A binding site that mixes oily side chains with acidic and basic ones poses a chemical problem: a binder must cover the nonpolar surface without burying charges that have no partner. The target here, a TGS domain-containing protein from Bacilli, offered such a mixture across helices, strands and loops. The binder was a nanobody, with binding loops CDR1, CDR2 and CDR3.

Target: MGRINVKFPDGAEKQFDAGVTTEAIAKSISPSLAKRSVAGKFNDQIVDYRQPLTTDGSIGLIAADSEDGFNVLRQTAAQVLANAVKQ

Starting nanobody: QVQLQESGGGLVQAGGSLTLSCAVSGLTFSNYAMGWFRQAPGKEREFVAAITARIGSTYYTDSVKGRFTISRDNAKNTVFLQMNSLKPEDTAVYYCAALHVYFDPSSSDPRMYEYWGQGTQVTVSS

In silico complex, binder last:
């Protein structure tokens, strides 16, 4: 598994191992940023916080309070509820 | 304690100009993109302009392009909105807001912005 180049909105680039998640990227910057975010927009596609990133691309964090963040949280809550019902 | 404090609002005749300022304290200013939003009575808060922290790229809503200029002075922790050729429809409370540079700034969504000022009234009379 190779390395990927990730470009942030204000132009900074960093390398990560392929398979890195948005959560891991956010935590690598600061734990407080990780707490504020719930998803990433990778190459203009919203990706789940735990989705592995395997290609070069641009990423921006998505705030929990935003419309996109709210939609991600709603989808995550539905998945957790579905899993709890099966148990 | 993070504070964003707008100033420079007031009453101006159509065709006139105003400069809004927003002084920022309690954060590392170079880590934040800055935006201006406005809210007219009975309307939702709308995006006006934004400027990135390091590159200084600027974004404007279509209705203000060519008339408004956003700028920032990182040494003074201040963001500015130069408003020229003002129209009555520019009448609103103007808010500055801050968004950490790692968050996606392409959204005009005010809910992405972490910190907000209290607003300054701009009134453009005909």

Residues are numbered sequentially along each chain, not by an antibody scheme. All structures and effects on binding were computed, and none was tested by experiment. The starting design could not be placed reliably on the target.

## Trial 1: I55→G

In CDR2, I55→G removed a side chain with no established contacts. The variant was predicted to bind worse and was dropped. Its placement was also uncertain, so contacts offered no explanation.

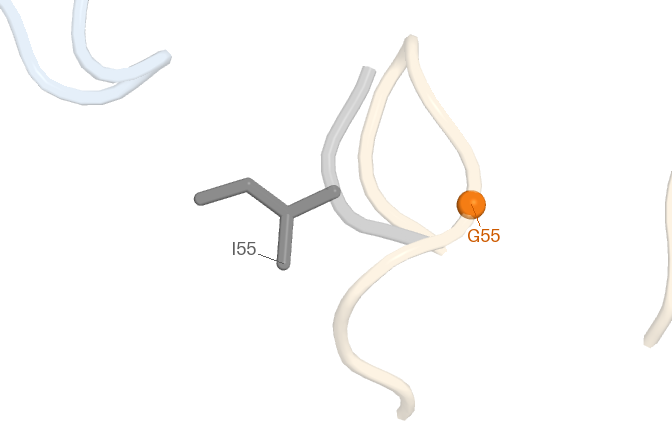
I55→G, with the old binder laid onto the new pose; close-ups show old side chains in gray, new ones in orange and target residues in blue, though none is near enough here. Dashes in these pictures mark polar contacts in a single prediction; the text counts only contacts that most of the models share.

## Trial 2: H100→D and S106→T

H100→D and S106→T changed CDR3 residues with no known partners. Predicted binding was far better, making this the best design so far. In a now well-defined complex, D100 formed a salt bridge with target R36, and T106 hydrogen-bonded to target K41. An acid and a hydroxyl suit these basic partners, though their contributions could not be separated.

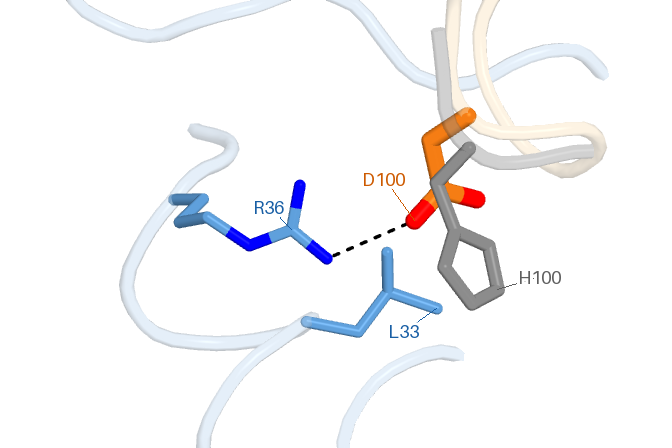
H100→D beside target L33 and R36.

## Trial 3: D100→N and F103→D

D100→N neutralized the partner of target R36, while F103→D replaced a ring lying against target L33, R36, S37, L61 and A63. The pair was predicted to bind far worse and was discarded. No reliable pose remained, perhaps partly because aspartate is costly to bury among leucines.

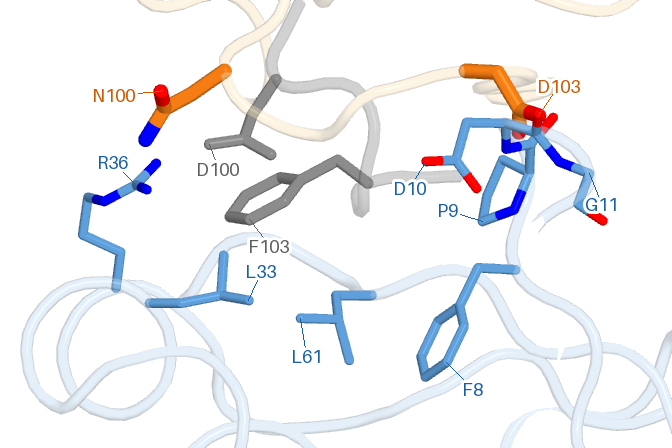
F103→D and D100→N, laid onto the earlier pose near target L33, R36 and L61.

## Trial 4: S30→L and A53→S

S30→L in CDR1 and A53→S in CDR2 altered residues without persistent target contacts. The variant was predicted to bind better and became the best design so far. Neither new residue engaged the target steadily, but binder Y102 gained packing against target L61, suggesting an indirect effect.

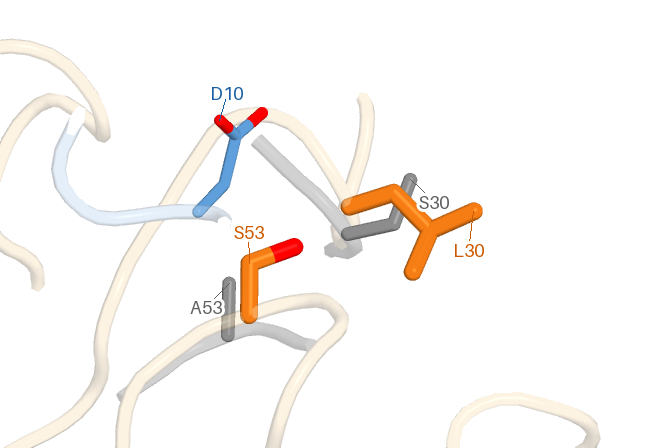
A53→S and S30→L, with target D10.

## Trial 5: Y102→A and F103→V

Y102→A and F103→V shrank neighboring CDR3 aromatics. Y102 had nestled against target F8, I29, L33 and L61, with a backbone hydrogen bond to L61; F103 had also covered L33 and L61. Predicted binding was far worse, and both were rejected. The pose became uncertain, probably because small side chains left this hydrophobic patch unfilled.

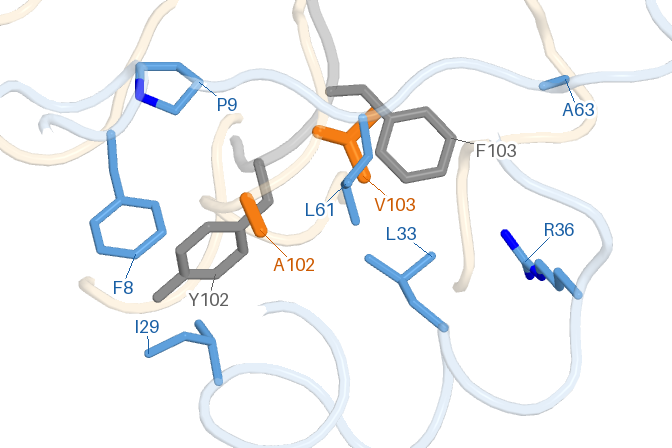
Y102→A and F103→V near target F8, I29, L33 and L61.

## Trial 6: R54→Y and T106→E

R54→Y replaced a CDR2 arginine salt-bridged to target D10, and T106→E replaced the hydrogen-bond partner of target K41. This variant was predicted to bind far worse and was set aside. It had no dependable placement. Losing the arginine's charge may have outweighed any attraction between glutamate and lysine.

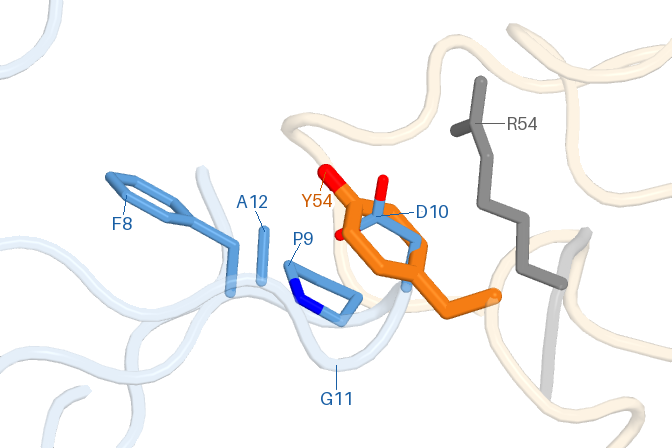
R54→Y, laid onto the earlier pose near target P9, D10 and G11.

## Trial 7: Y102→H and R111→Y

Y102→H changed the ring on the hydrophobic patch. R111→Y replaced a CDR3 residue that touched target S66 and salt-bridged target E67. Predicted to bind worse, the pair was not kept. H102 preserved the tyrosine's contacts, but Y111 lay against target D65, and binder D100 lost its bridge to target R36. Weaker charge pairing was one possible cause.

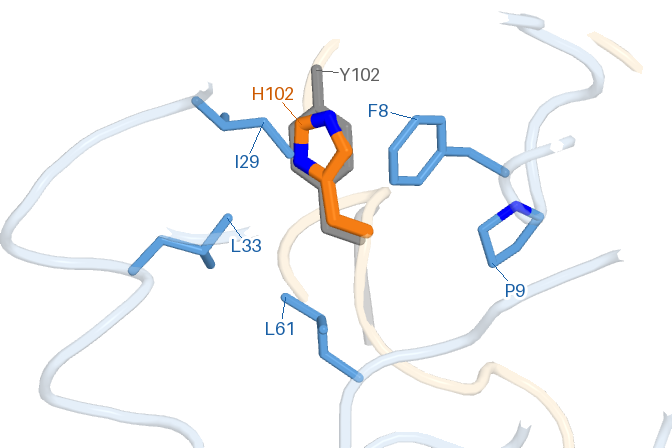
Y102→H among target F8, I29, L33 and L61.

## Trial 8: D100→H

D100→H restored the original histidine in place of the acid paired with target R36. The reversion was predicted to bind far worse, so aspartate stayed. H100 rested against target L33 without the salt bridge, suggesting that H100→D had mattered in trial 2.

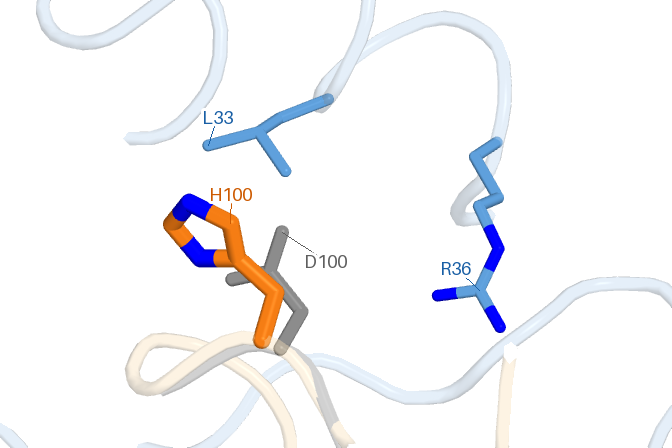
D100→H beside target L33 and R36.

## Trial 9: S53→Y and Y102→L

S53→Y enlarged a residue with no steady partner, while Y102→L removed the ring against target F8, I29, L33 and L61. The prediction was for far worse binding, and neither was retained. The model no longer settled on a pose; crowding in CDR2 or a poorer hydrophobic fit could have been responsible.

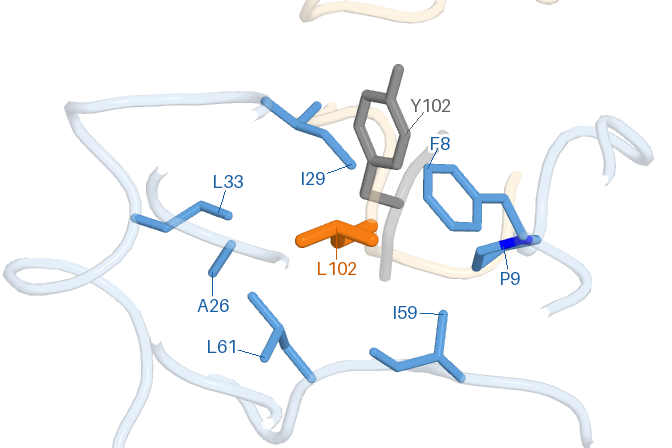
Y102→L near target F8, I29, L33 and L61.

## Trial 10: I55→H and R111→V

I55→H changed a residue resting on target D10 and G11, and R111→V removed the charge facing target E67. Together they were predicted to bind far worse and were abandoned. H55 only grazed its partners, while V111 touched target D65 and S66 but could form no salt bridge. Either loss may have contributed.

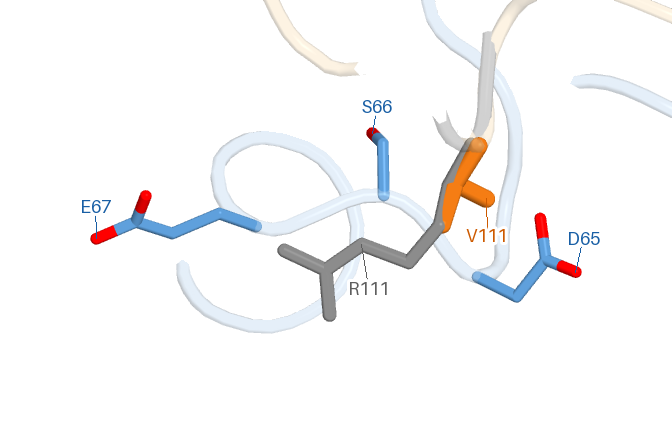
R111→V beside target D65, S66 and E67.

## Trial 11: D100→Y

D100→Y put a large ring in place of the acid bridging to target R36. Predicted binding was about the same, and aspartate was retained. Y100 leaned on target L33, and binder F103 gained contact with target I62. Packing may have offset the lost bridge, but histidine had made these contacts too, so they did not explain the difference.

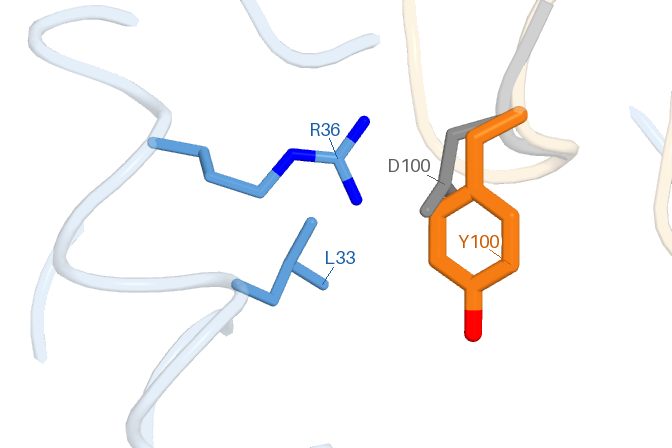
D100→Y beside target L33 and R36.

## Trial 12: T106→N and D109→F

T106→N altered the partner of target K41. D109→F replaced a CDR3 acid that touched target S66 and hydrogen-bonded to the backbone of target E67. The variant was predicted to bind far worse and was discarded. N106 found no lasting contact, F109 covered target D65, S66 and E67, and binder R111 lost its salt bridge. Nonpolar bulk apparently compensated poorly for polar bonds.

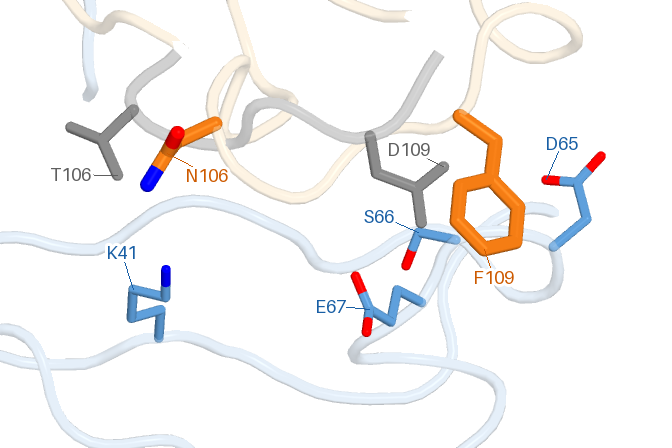
D109→F and T106→N, with target K41, D65, S66 and E67.

## Trial 13: R54→L and Y102→L

R54→L removed the charge paired with target D10, and Y102→L again replaced the ring on the hydrophobic patch. Far worse binding was predicted, and both were dropped. No convincing pose emerged, plausibly because separate anchors were disturbed at once.

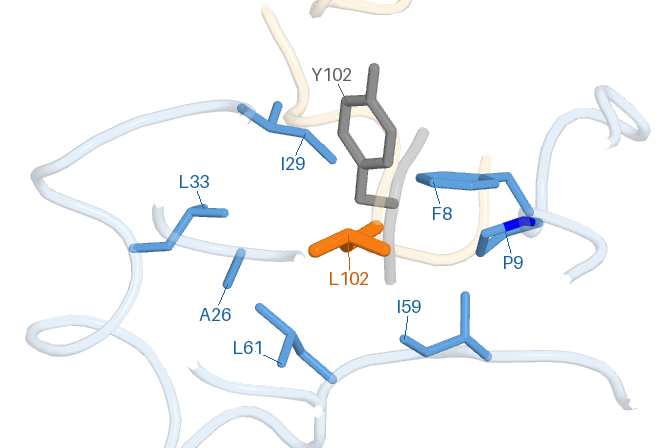
Y102→L with target F8, I29, L33 and L61.

## Trial 14: Y102→F

Y102→F removed only the hydroxyl from the residue against target F8, I29, L33 and L61. The variant was predicted to bind far worse, so tyrosine stayed. The pose became unreliable. Tyrosine's known hydrogen bond used its backbone, so the contacts did not explain this sensitivity.

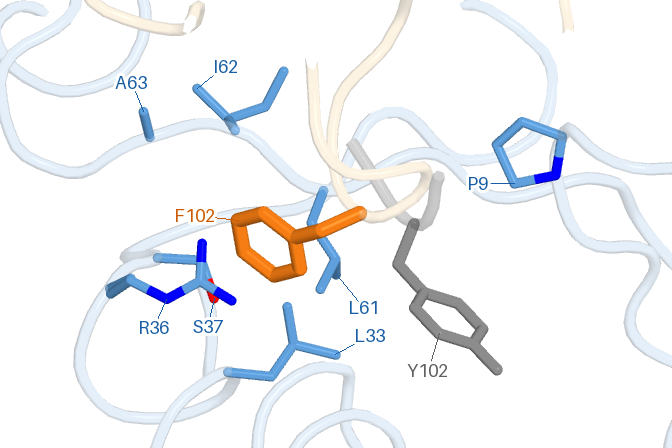
Y102→F, laid onto the earlier pose near target L33, R36 and L61.

## Trial 15: V101→S and M112→L

In CDR3, V101→S changed a residue touching target D10, and M112→L changed one lying along target I62, A63 and S66. Predicted binding was far worse, and the pair was rejected. Placement was again uncertain. Serine offers less packing surface, and branched leucine may have fitted less well than flexible methionine.

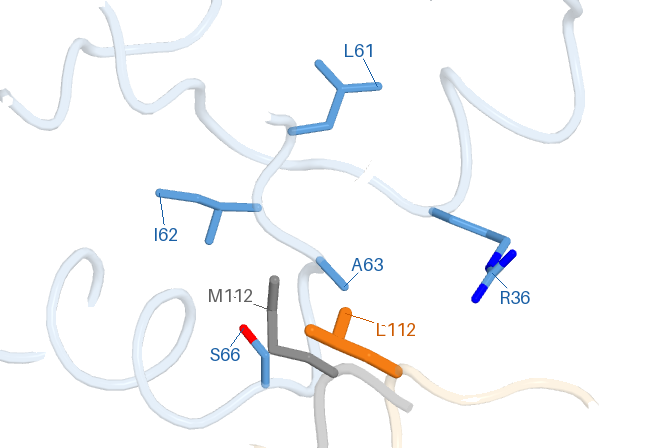
M112→L near target I62, A63 and S66.

## Trial 16: M112→N

M112→N made the residue along target I62, A63 and S66 shorter and polar. Predicted to bind far worse, it was not adopted. N112 hydrogen-bonded to the backbone of target A63, which apparently could not replace methionine's packing.

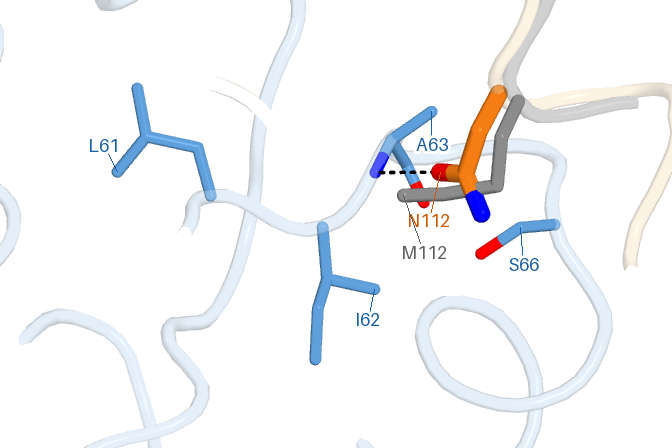
M112→N beside target I62, A63 and S66.

## Trial 17: S53→Q and Y102→L

S53→Q lengthened a residue without steady contacts, while Y102→L replaced the ring against target F8, I29, L33 and L61. The variant was predicted to bind worse and was set aside. Q53 remained unengaged, and L102 additionally reached target I25, A26 and I59. However, the pose shifted, separating binder D100 from target R36 and binder I55 from target D10. The extra packing seemingly came at a cost elsewhere.

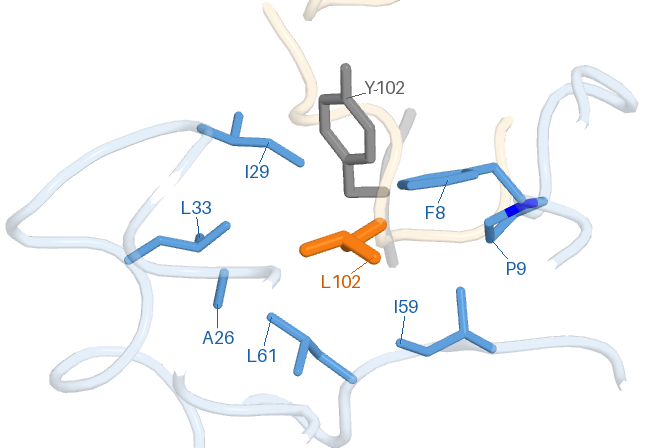
Y102→L among target F8, A26, I29, L33, I59 and L61.

## Trial 18: V101→R

V101→R introduced a positive charge where valine had touched target D10. It was predicted to bind better and became the best design so far. R101 formed a salt bridge with D10, probably suiting this acidic loop residue better than a nonpolar contact did.

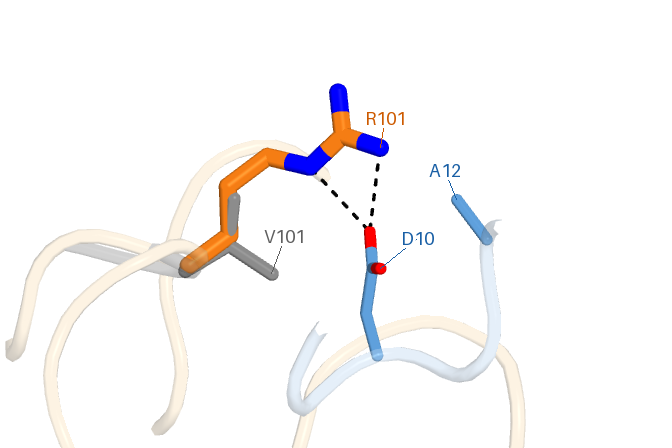
V101→R near target D10 and A12.

## Trial 19: S53→R and D109→N

S53→R added a charge where serine had just brushed target D10. D109→N neutralized an acid that bonded to the backbone of target E67 but sat near its like charge. The pair was predicted to bind far worse and was discarded. R53 bridged to D10, but binder R54 lost its own bridge and binder I55 its packing, suggesting competition for space. N109 also lacked the backbone bond.

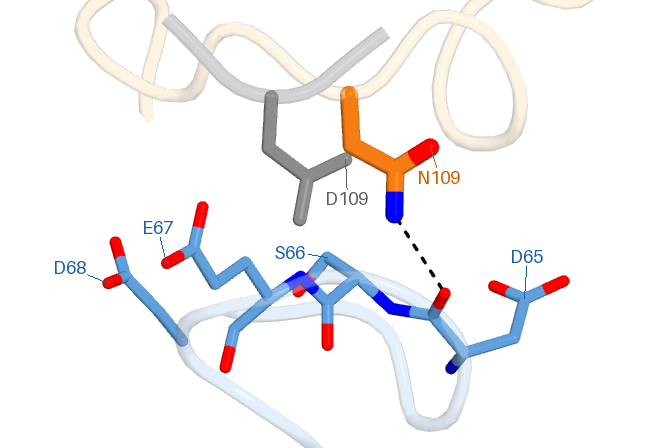
D109→N beside target D65, S66, E67 and D68.

## What this target wants

The best design overall came from trial 18 and carried S30→L, A53→S, H100→D, V101→R and S106→T. It had a well-defined modelled interface and was predicted to bind far better than the start.

Final nanobody: QVQLQESGGGLVQAGGSLTLSCAVSGLTFLNYAMGWFRQAPGKEREFVAAITSRIGSTYYTDSVKGRFTISRDNAKNTVFLQMNSLKPEDTAVYYCAALDRYFDPTSSDPRMYEYWGQGTQVTVSS

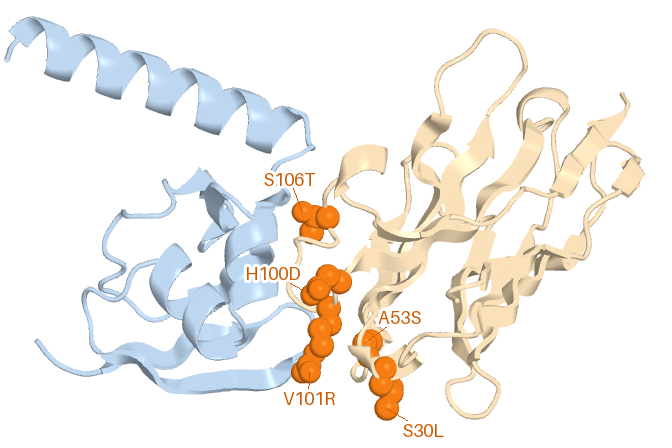
The final complex, with the target pale blue, the binder pale orange and side chains that differ from the start as orange spheres.

The predictions favored a CDR3 core of Y102 and F103 over the hydrophobic patch formed by target F8, I29, L33 and L61, with methionine at binder 112 along target I62 and A63. The backbones of binder Y102 and D104 hydrogen-bonded to target L61.

Around that core, they favored complementary polar groups. Binder R54 and R101 paired with target D10, with binder I55 packed alongside. Binder D100 and E114 paired with target R36, although tyrosine served about equally at 100. Binder D104 and T106 met target K41, while binder D109 and R111 lay against the target's S66 loop. D104 and E114 were never varied, and several other positions changed only in pairs, leaving their individual importance uncertain.

The predictions argued against replacing Y102, even with phenylalanine, and against histidine at 100 or asparagine at 112. Paired trials also cautioned against shrinking F103 or crowding target D10 with another arginine at binder 53.